# Nanobody swaps against a cyclophilin TM1367-like domain-containing protein

Target sequence: MSTKIKIHTASTGYVEAEIIEEKNPETSKAIIDSLPFESSASTWGEEVYFSIPVDVNEEKSQQEVEIGDCGYWPSGNCFCIFFGRTPASSGDKPVAASPVNVFGRVLGDPKVFNKVKDGETIKVEKA

Starting nanobody (numbered sequentially, not by an antibody scheme): EVQLVESGGGVVQPGGSLRLSCVASRIDYRITLAAWYRQTPGNQRDWLATILESGRKLYADSVKGRFTVSRDNAKNTVYLQMNSLRPEDTALYYCRDLKHRYWGQGTLVTVSS

Predicted structure:
Amino acid sequence: MSTKIKIHTASTGYVEAEIIEEKNPETSKAIIDSLPFESSASTWGEEVYFSIPVDVNEEKSQQEVEIGDCGYWPSGNCFCIFFGRTPASSGDKPVAASPVNVFGRVLGDPKVFNKVKDGETIKVEKA
Amino acid sequence: EVQLVESGGGVVQPGGSLRLSCVASRIDYRITLAAWYRQTPGNQRDWLATILESGRKLYADSVKGRFTVSRDNAKNTVYLQMNSLRPEDTALYYCRDLKHRYWGQGTLVTVSS
Repeated sequence: MSTKIKIHTASTGYVEAEIIEEKNPETSKAIIDSLPFESSASTWGEEVYFSIPVDVNEEKSQQEVEIGDCGYWPSGNCFCIFFGRTPASSGDKPVAASPVNVFGRVLGDPKVFNKVKDGETIKVEKA
Repeated sequence: EVQLVESGGGVVQPGGSLRLSCVASRIDYRITLAAWYRQTPGNQRDWLATILESGRKLYADSVKGRFTVSRDNAKNTVYLQMNSLRPEDTALYYCRDLKHRYWGQGTLVTVSS
């Protein structure tokens, strides 16, 4: 049974995601152990990202990810939510600026994150 | 605290060129992942160009072929070379450090006859 989290912004309300521990287990554990956290959202194309109090290395990282993926970006210590094309994308799939450790996915329609504005407060906690 | 400082803005005729520069307020801070944005009054900041840590350069369709982003690591400076400027390029231009999410204060570019 996977751990579920909820992500909140004023623009989106609560959005559920699930932690996928199998892909990057050390990253997943570090994120779960650091919940809850609150940060300020930034956007980069169809990606929302924000700093979190987690400092882990690249694990089984990847640069091309799937729509709905949640990834940890070691370069910026960020939680990333991918919901479409980024400036680095050549096709329909999201492409990170540099490799990320995928640790979860948004449940439901990830395109709701198109509503998020740069600088908006974002909160993450266990569901 | 790190602030990004843009410079090189000014008034130019249509078809002209400008080169914008972006440096950090601290000389020990390295700009490795940077983007340029612009903003007109009442609108959101529009993404223009990104230079990745690998050196790969990315452009919005509206500026591709006219604008070039670059980074001089020796000078710790990011540039935006703007050629073939049009009146619709008039805006406040911002540099952003995407890794640590710093913004500059902006430099004004006005394209008018």

All structures and binding effects here come from computer prediction, not from laboratory measurement.

## K99L+R101Q

Problem: In the binder's CDR3, K99 rests against target W73 and S75, while R101 hydrogen-bonds to target S42 and S51 and touches Y49. Is K99L+R101Q predicted to bind better or worse than the starting design?

Solution: Better, so it becomes the parent sequence. Both new residues keep the old contacts, and binder T50 gains a hydrogen bond to target W44. Neither positive charge seems necessary, though the swaps cannot be credited separately.

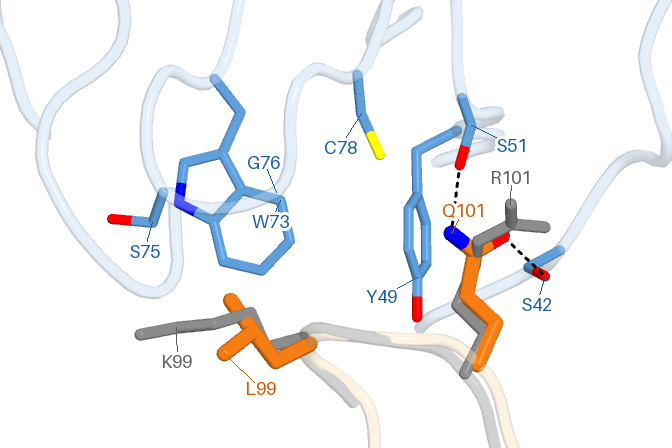
K99L+R101Q near target S42, Y49, S51, W73 and S75, with old side chains gray, new ones orange and target residues blue. These views use one predicted model apiece and draw its polar contacts as dashes; a bond that most other predictions lack is treated as absent in the text.

## R56L+R96N

Problem: Binder R56 in CDR2 grazes target A88. R96 in CDR3 hydrogen-bonds to target S42 and forms a salt bridge with D118. True or false: R56L+R96N weakens predicted binding.

Solution: True, by a large margin. Neither replacement holds a steady contact, and binder T50, L58 and Q101 also lose interactions. A likely cause is that short, neutral asparagine cannot replace the salt bridge.

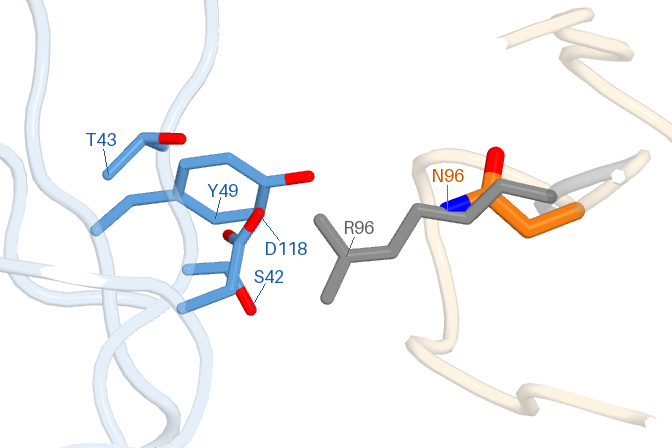
R96N beside target S42, T43, Y49 and D118.

## L98G+L99T

Problem: In CDR3, binder L98 lies against target W44 and hydrogen-bonds through its backbone to Y49. L99 covers target W73 and S75. Does L98G+L99T make the modelled binder stickier?

Solution: No, less sticky. G98 keeps only the backbone bond and T99 touches only S75, while binder T50 and Q101 lose hydrogen bonds. The smaller residues probably leave both target tryptophans poorly covered.

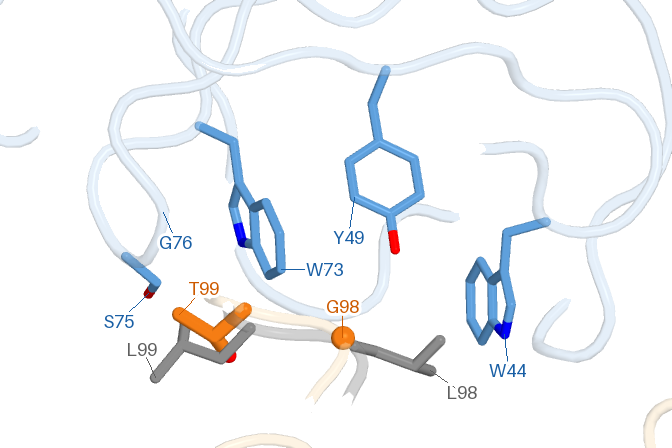
L98G+L99T near target W44, Y49, W73 and S75.

## L52M+L58N

Problem: In CDR2, binder L52 touches target A97, and L58 nestles against target W44, P87 and A88. Is L52M+L58N a predicted improvement or regression?

Solution: A large regression. The model finds no reliable placement for the binder, so new contacts cannot be read. Polar asparagine plausibly suits the nonpolar patch around position 58 poorly.

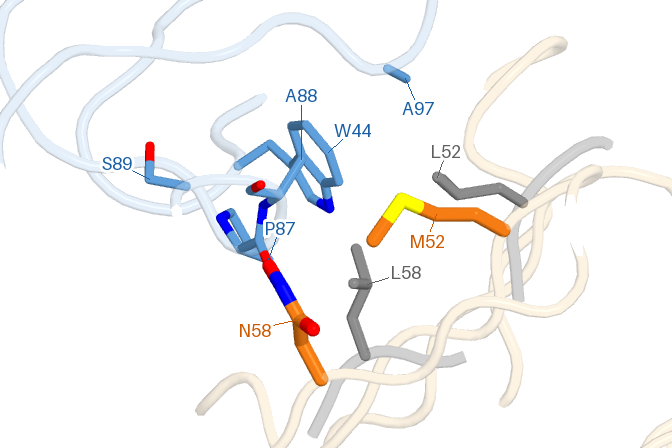
L52M+L58N near target W44, P87, A88 and A97.

## L99S+Q101Y

Problem: Binder L99 meets target W73 and S75, and Q101 hydrogen-bonds to target S42 and S51. Before L99S+Q101Y goes on an order sheet, is it expected to hurt binding?

Solution: Yes, predicted binding suffers badly, and the complex is too uncertain to interpret. Serine offers little surface to W73, and tyrosine may be too bulky for glutamine's site.

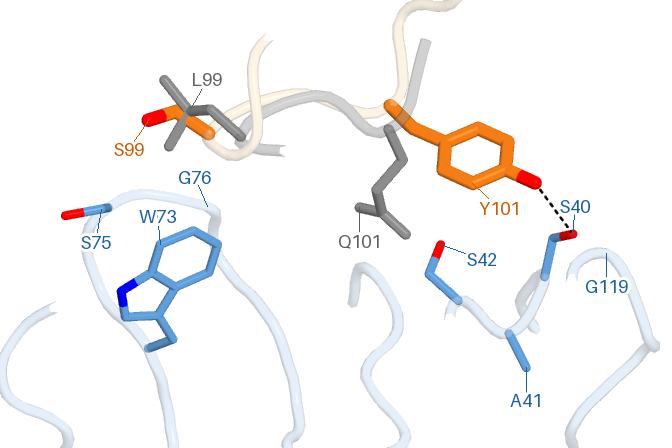
L99S+Q101Y near target S40, S42, W73 and S75.

## T50L+R56Y

Problem: In CDR2, binder T50 touches and hydrogen-bonds to target W44, while R56 just reaches target A88. Should T50L+R56Y bind better or worse than the parent sequence in the model?

Solution: Far worse. The binder shifts position. L50 still touches W44 without the hydrogen bond, and Y56 finds target Q63 and S98. Other new contacts form, but binder L52, L58 and R96 lose their links to target A97, P87 and S42, respectively. The larger residue at 50 or the new ring at 56 may force this unfavorable trade.

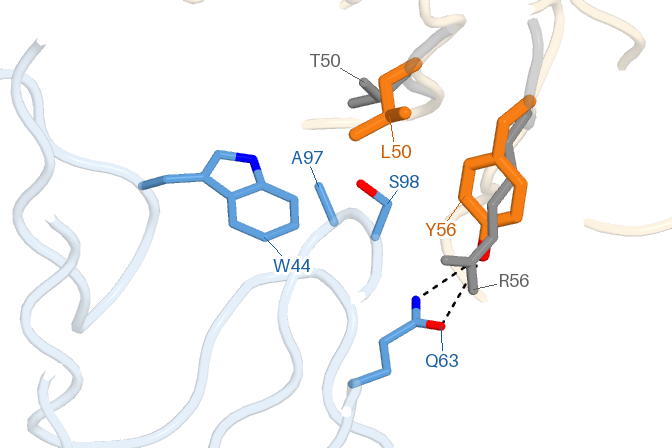
T50L+R56Y near target W44, Q63, A97 and S98, with the old binder laid onto the new pose.

## L98M+L99M

Problem: Binder L98 and L99 sit against target W44 and W73, respectively. True or false: L98M+L99M makes a weaker binder in the prediction.

Solution: True, it becomes weaker. The methionines keep the side-chain contacts, but position 98 loses its backbone hydrogen bond to target Y49. Nonpolar character alone seems insufficient, and leucine's branched shape may fit better.

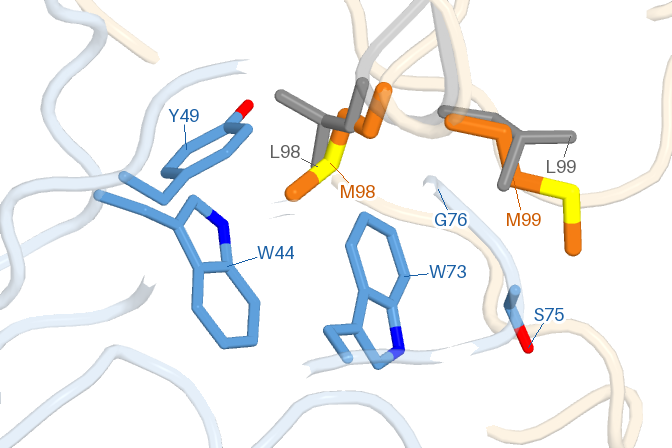
L98M+L99M near target W44, Y49, W73 and S75.

## L58M+L98Y

Problem: Binder L58 and L98 both touch target W44, with L58 also meeting P87 and A88, and L98 bonding to Y49. Is L58M+L98Y predicted to be stickier?

Solution: No, far less sticky, with no dependable binding arrangement. Tyrosine may crowd the space beside W44, although the methionine could also contribute.

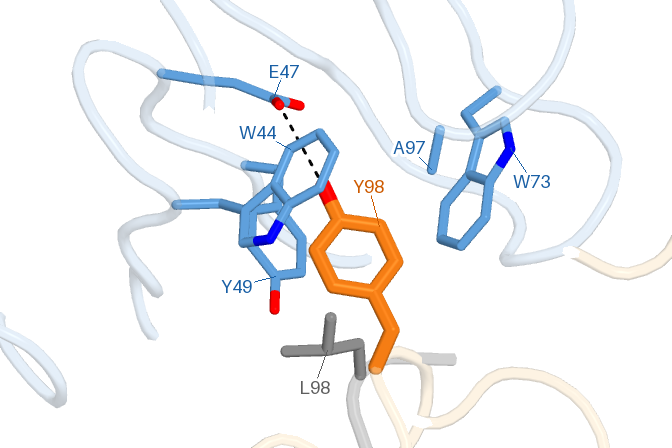
L98Y near target W44, E47, Y49 and W73.

## T50R+L58I

Problem: Binder T50 hydrogen-bonds to target W44, and L58 contacts that ring along with P87 and A88. Does T50R+L58I compute as an improvement or a regression?

Solution: A large regression, and the model cannot settle on a complex. Long, charged arginine seems harder to accommodate than the modest change to isoleucine.

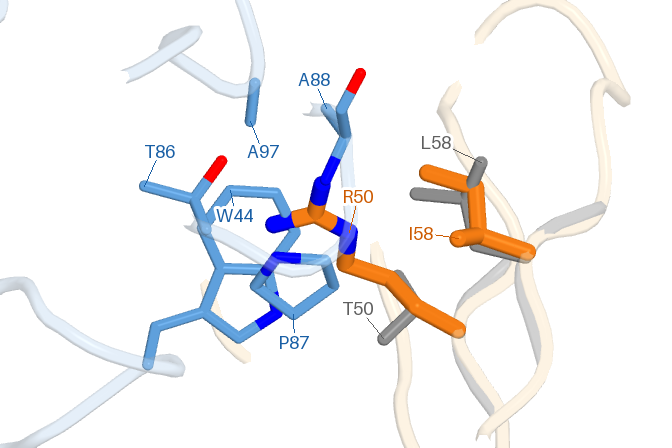
T50R+L58I near target W44, P87 and A88, with the variant laid onto the parent sequence's pose.

## L98I+L99N

Problem: Binder L98 engages target W44 and Y49, and L99 engages target W73 and S75. Would ordering L98I+L99N mean a loss of predicted binding?

Solution: Yes, a severe one, leaving the binder's placement uncertain. Isoleucine branches closer to the backbone and may distort CDR3, while asparagine removes nonpolar cover from W73.

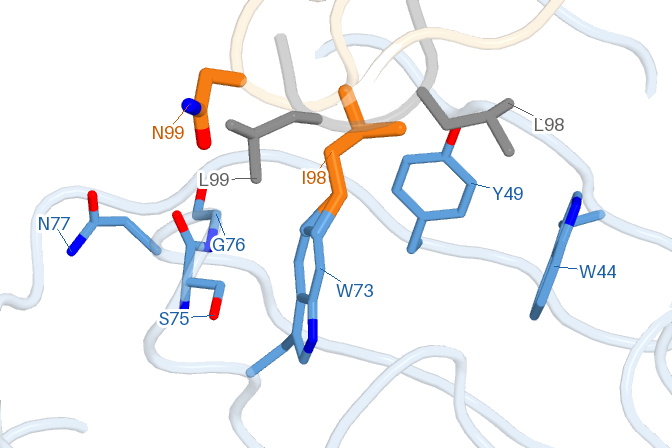
L98I+L99N near target W44, Y49, W73 and S75.

## T50V+R96K

Problem: Binder T50 hydrogen-bonds to target W44, and R96 links to target S42 and D118. Is T50V+R96K expected to bind better or worse than the parent sequence?

Solution: Far worse. K96 keeps arginine's interactions, but V50 only brushes W44. Binder L58 loses target P87, and Q101 no longer packs against S42. Valine resembles threonine without the hydroxyl, so suspicion falls on position 50.

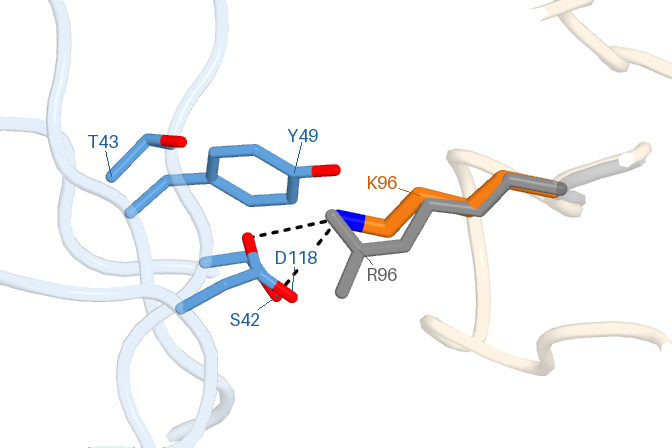
R96K beside target S42, T43, Y49 and D118.

## R30K

Problem: Binder R30 in CDR1 has no lasting contact with the target. True or false: R30K weakens modelled binding.

Solution: False; predicted binding barely shifts, and the parent sequence stays. K30 also makes no steady contact, as fits a conservative swap away from the interface.

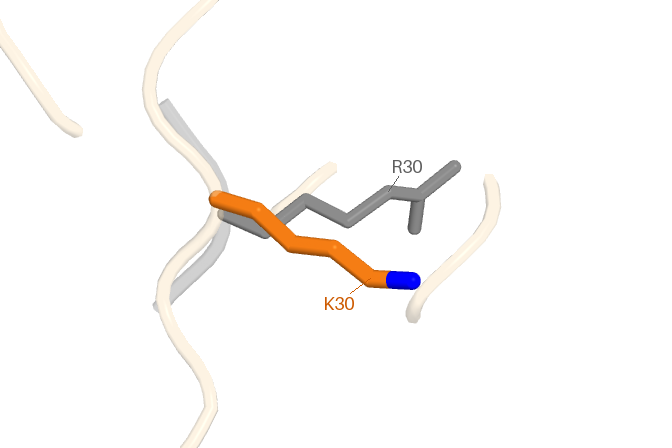
R30K, with no target residue close enough to draw.

## Y29S

Problem: Binder Y29, also in CDR1, does not steadily touch the target. Does Y29S make the binder stickier in the model?

Solution: Yes, stickier, and it becomes the parent sequence. S29 makes no steady contact either, but binder L33 gains one with target A97. The loop may settle differently, though the contacts offer no direct explanation.

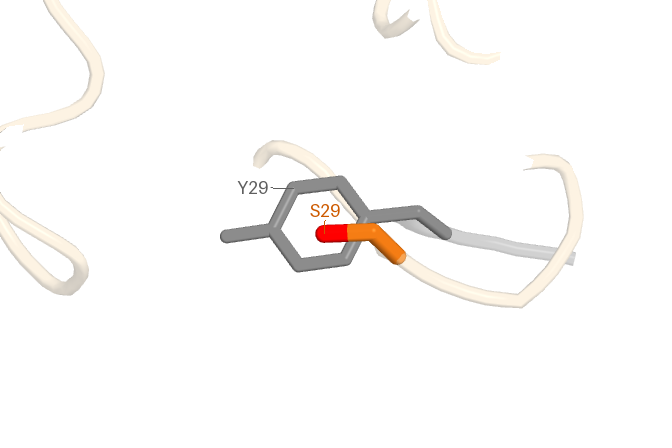
Y29S, with no target residue close enough to draw.

## T50P+L58I

Problem: Binder T50 hydrogen-bonds to target W44, and L58 spans target W44, P87 and A88. Is T50P+L58I a predicted improvement or regression?

Solution: Neither; it performs on par and is not carried forward. P50 lightly touches W44 and P87, I58 keeps P87 and A88, and binder L52 loses target A97. Binder R56 gains a hydrogen bond to the A88 backbone, which may compensate. Evidently T50's hydrogen bond is not indispensable, and isoleucine can be tolerated at 58.

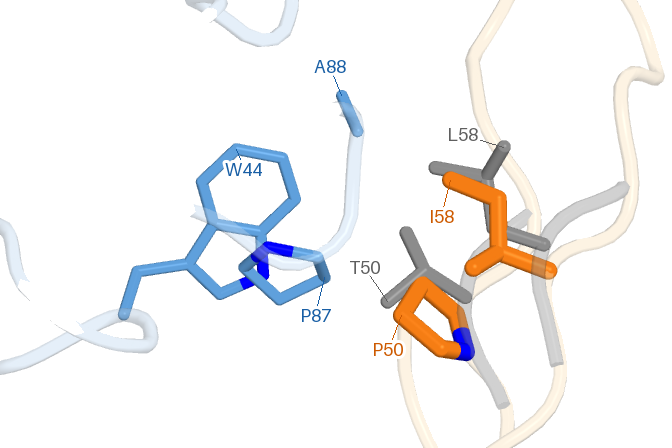
T50P+L58I near target W44, P87 and A88.

## L33F+L99H

Problem: Binder L33 in CDR1 touches target W73 and A97, and L99 touches W73 and S75. Before L33F+L99H is ordered, does the model say it hurts binding?

Solution: Yes, binding suffers. Yet the old contacts remain, F33 reaches target W44, and both H99 and binder E53 gain hydrogen bonds to target S75. The contacts do not explain the decline, and more of them need not mean a better design.

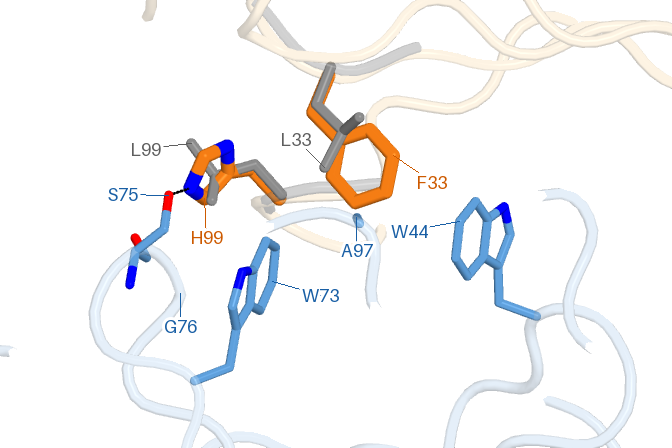
L33F+L99H near target W44, W73, S75 and A97.

## K57L+R96K

Problem: Binder K57 in CDR2 has no steady target contact, while R96 hydrogen-bonds to target S42 and pairs with D118. Is K57L+R96K predicted to bind better or worse than the parent sequence?

Solution: Better, and both swaps are kept. L57 makes no steady contact, K96 preserves arginine's interactions, and binder framework residue W103 now touches and hydrogen-bonds to D118. Slimmer lysine may make room for W103, but R96K also appears in the unfavorable T50V variant, so neither swap earns sole credit.

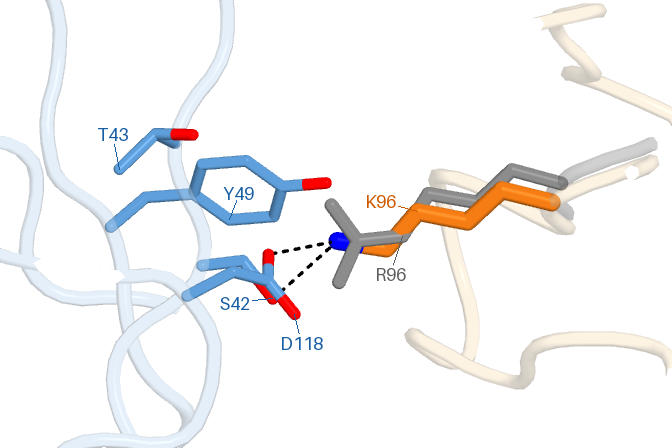
R96K beside target S42, T43, Y49 and D118.

## The resulting design

The best design carries Y29S+K57L+R96K+L99L's neighboring pair of changes from the first variant, namely K99L+R101Q, and is predicted to bind far better than the start, with a confidently modelled interface.

Final sequence: EVQLVESGGGVVQPGGSLRLSCVASRIDSRITLAAWYRQTPGNQRDWLATILESGRLLYADSVKGRFTVSRDNAKNTVYLQMNSLRPEDTALYYCKDLLHQYWGQGTLVTVSS

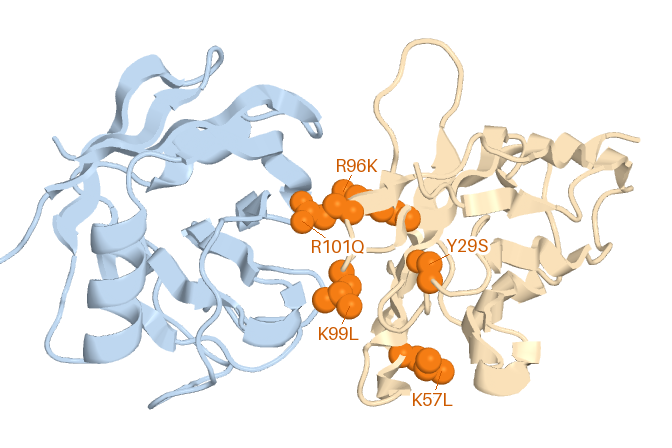
The whole final complex, with the target pale blue, the binder pale orange and side chains that differ from the start as orange spheres.

## What this target wants

The predictions favor close nonpolar cover over target W44, W73, P87, A88 and A97. Binder leucines at 33, 52, 58, 98 and 99 supply it, helped by framework W47 against P87. Position 98 also contributes a backbone hydrogen bond to target Y49. At binder 50, threonine suits W44, and proline is tolerated alongside I58.

On the polar side, the predictions favor a long, positive side chain at binder 96 for target S42 and D118, supported by W103, and glutamine at 101 for target S42 and S51. Positions without steady contacts can matter too, as Y29S shows.

The predictions disfavor variants that replace L98 or L99, remove the charge at 96, or place asparagine at 58, tyrosine at 101, or leucine, valine or arginine at 50. These swaps all come in pairs, so their individual effects remain inferences.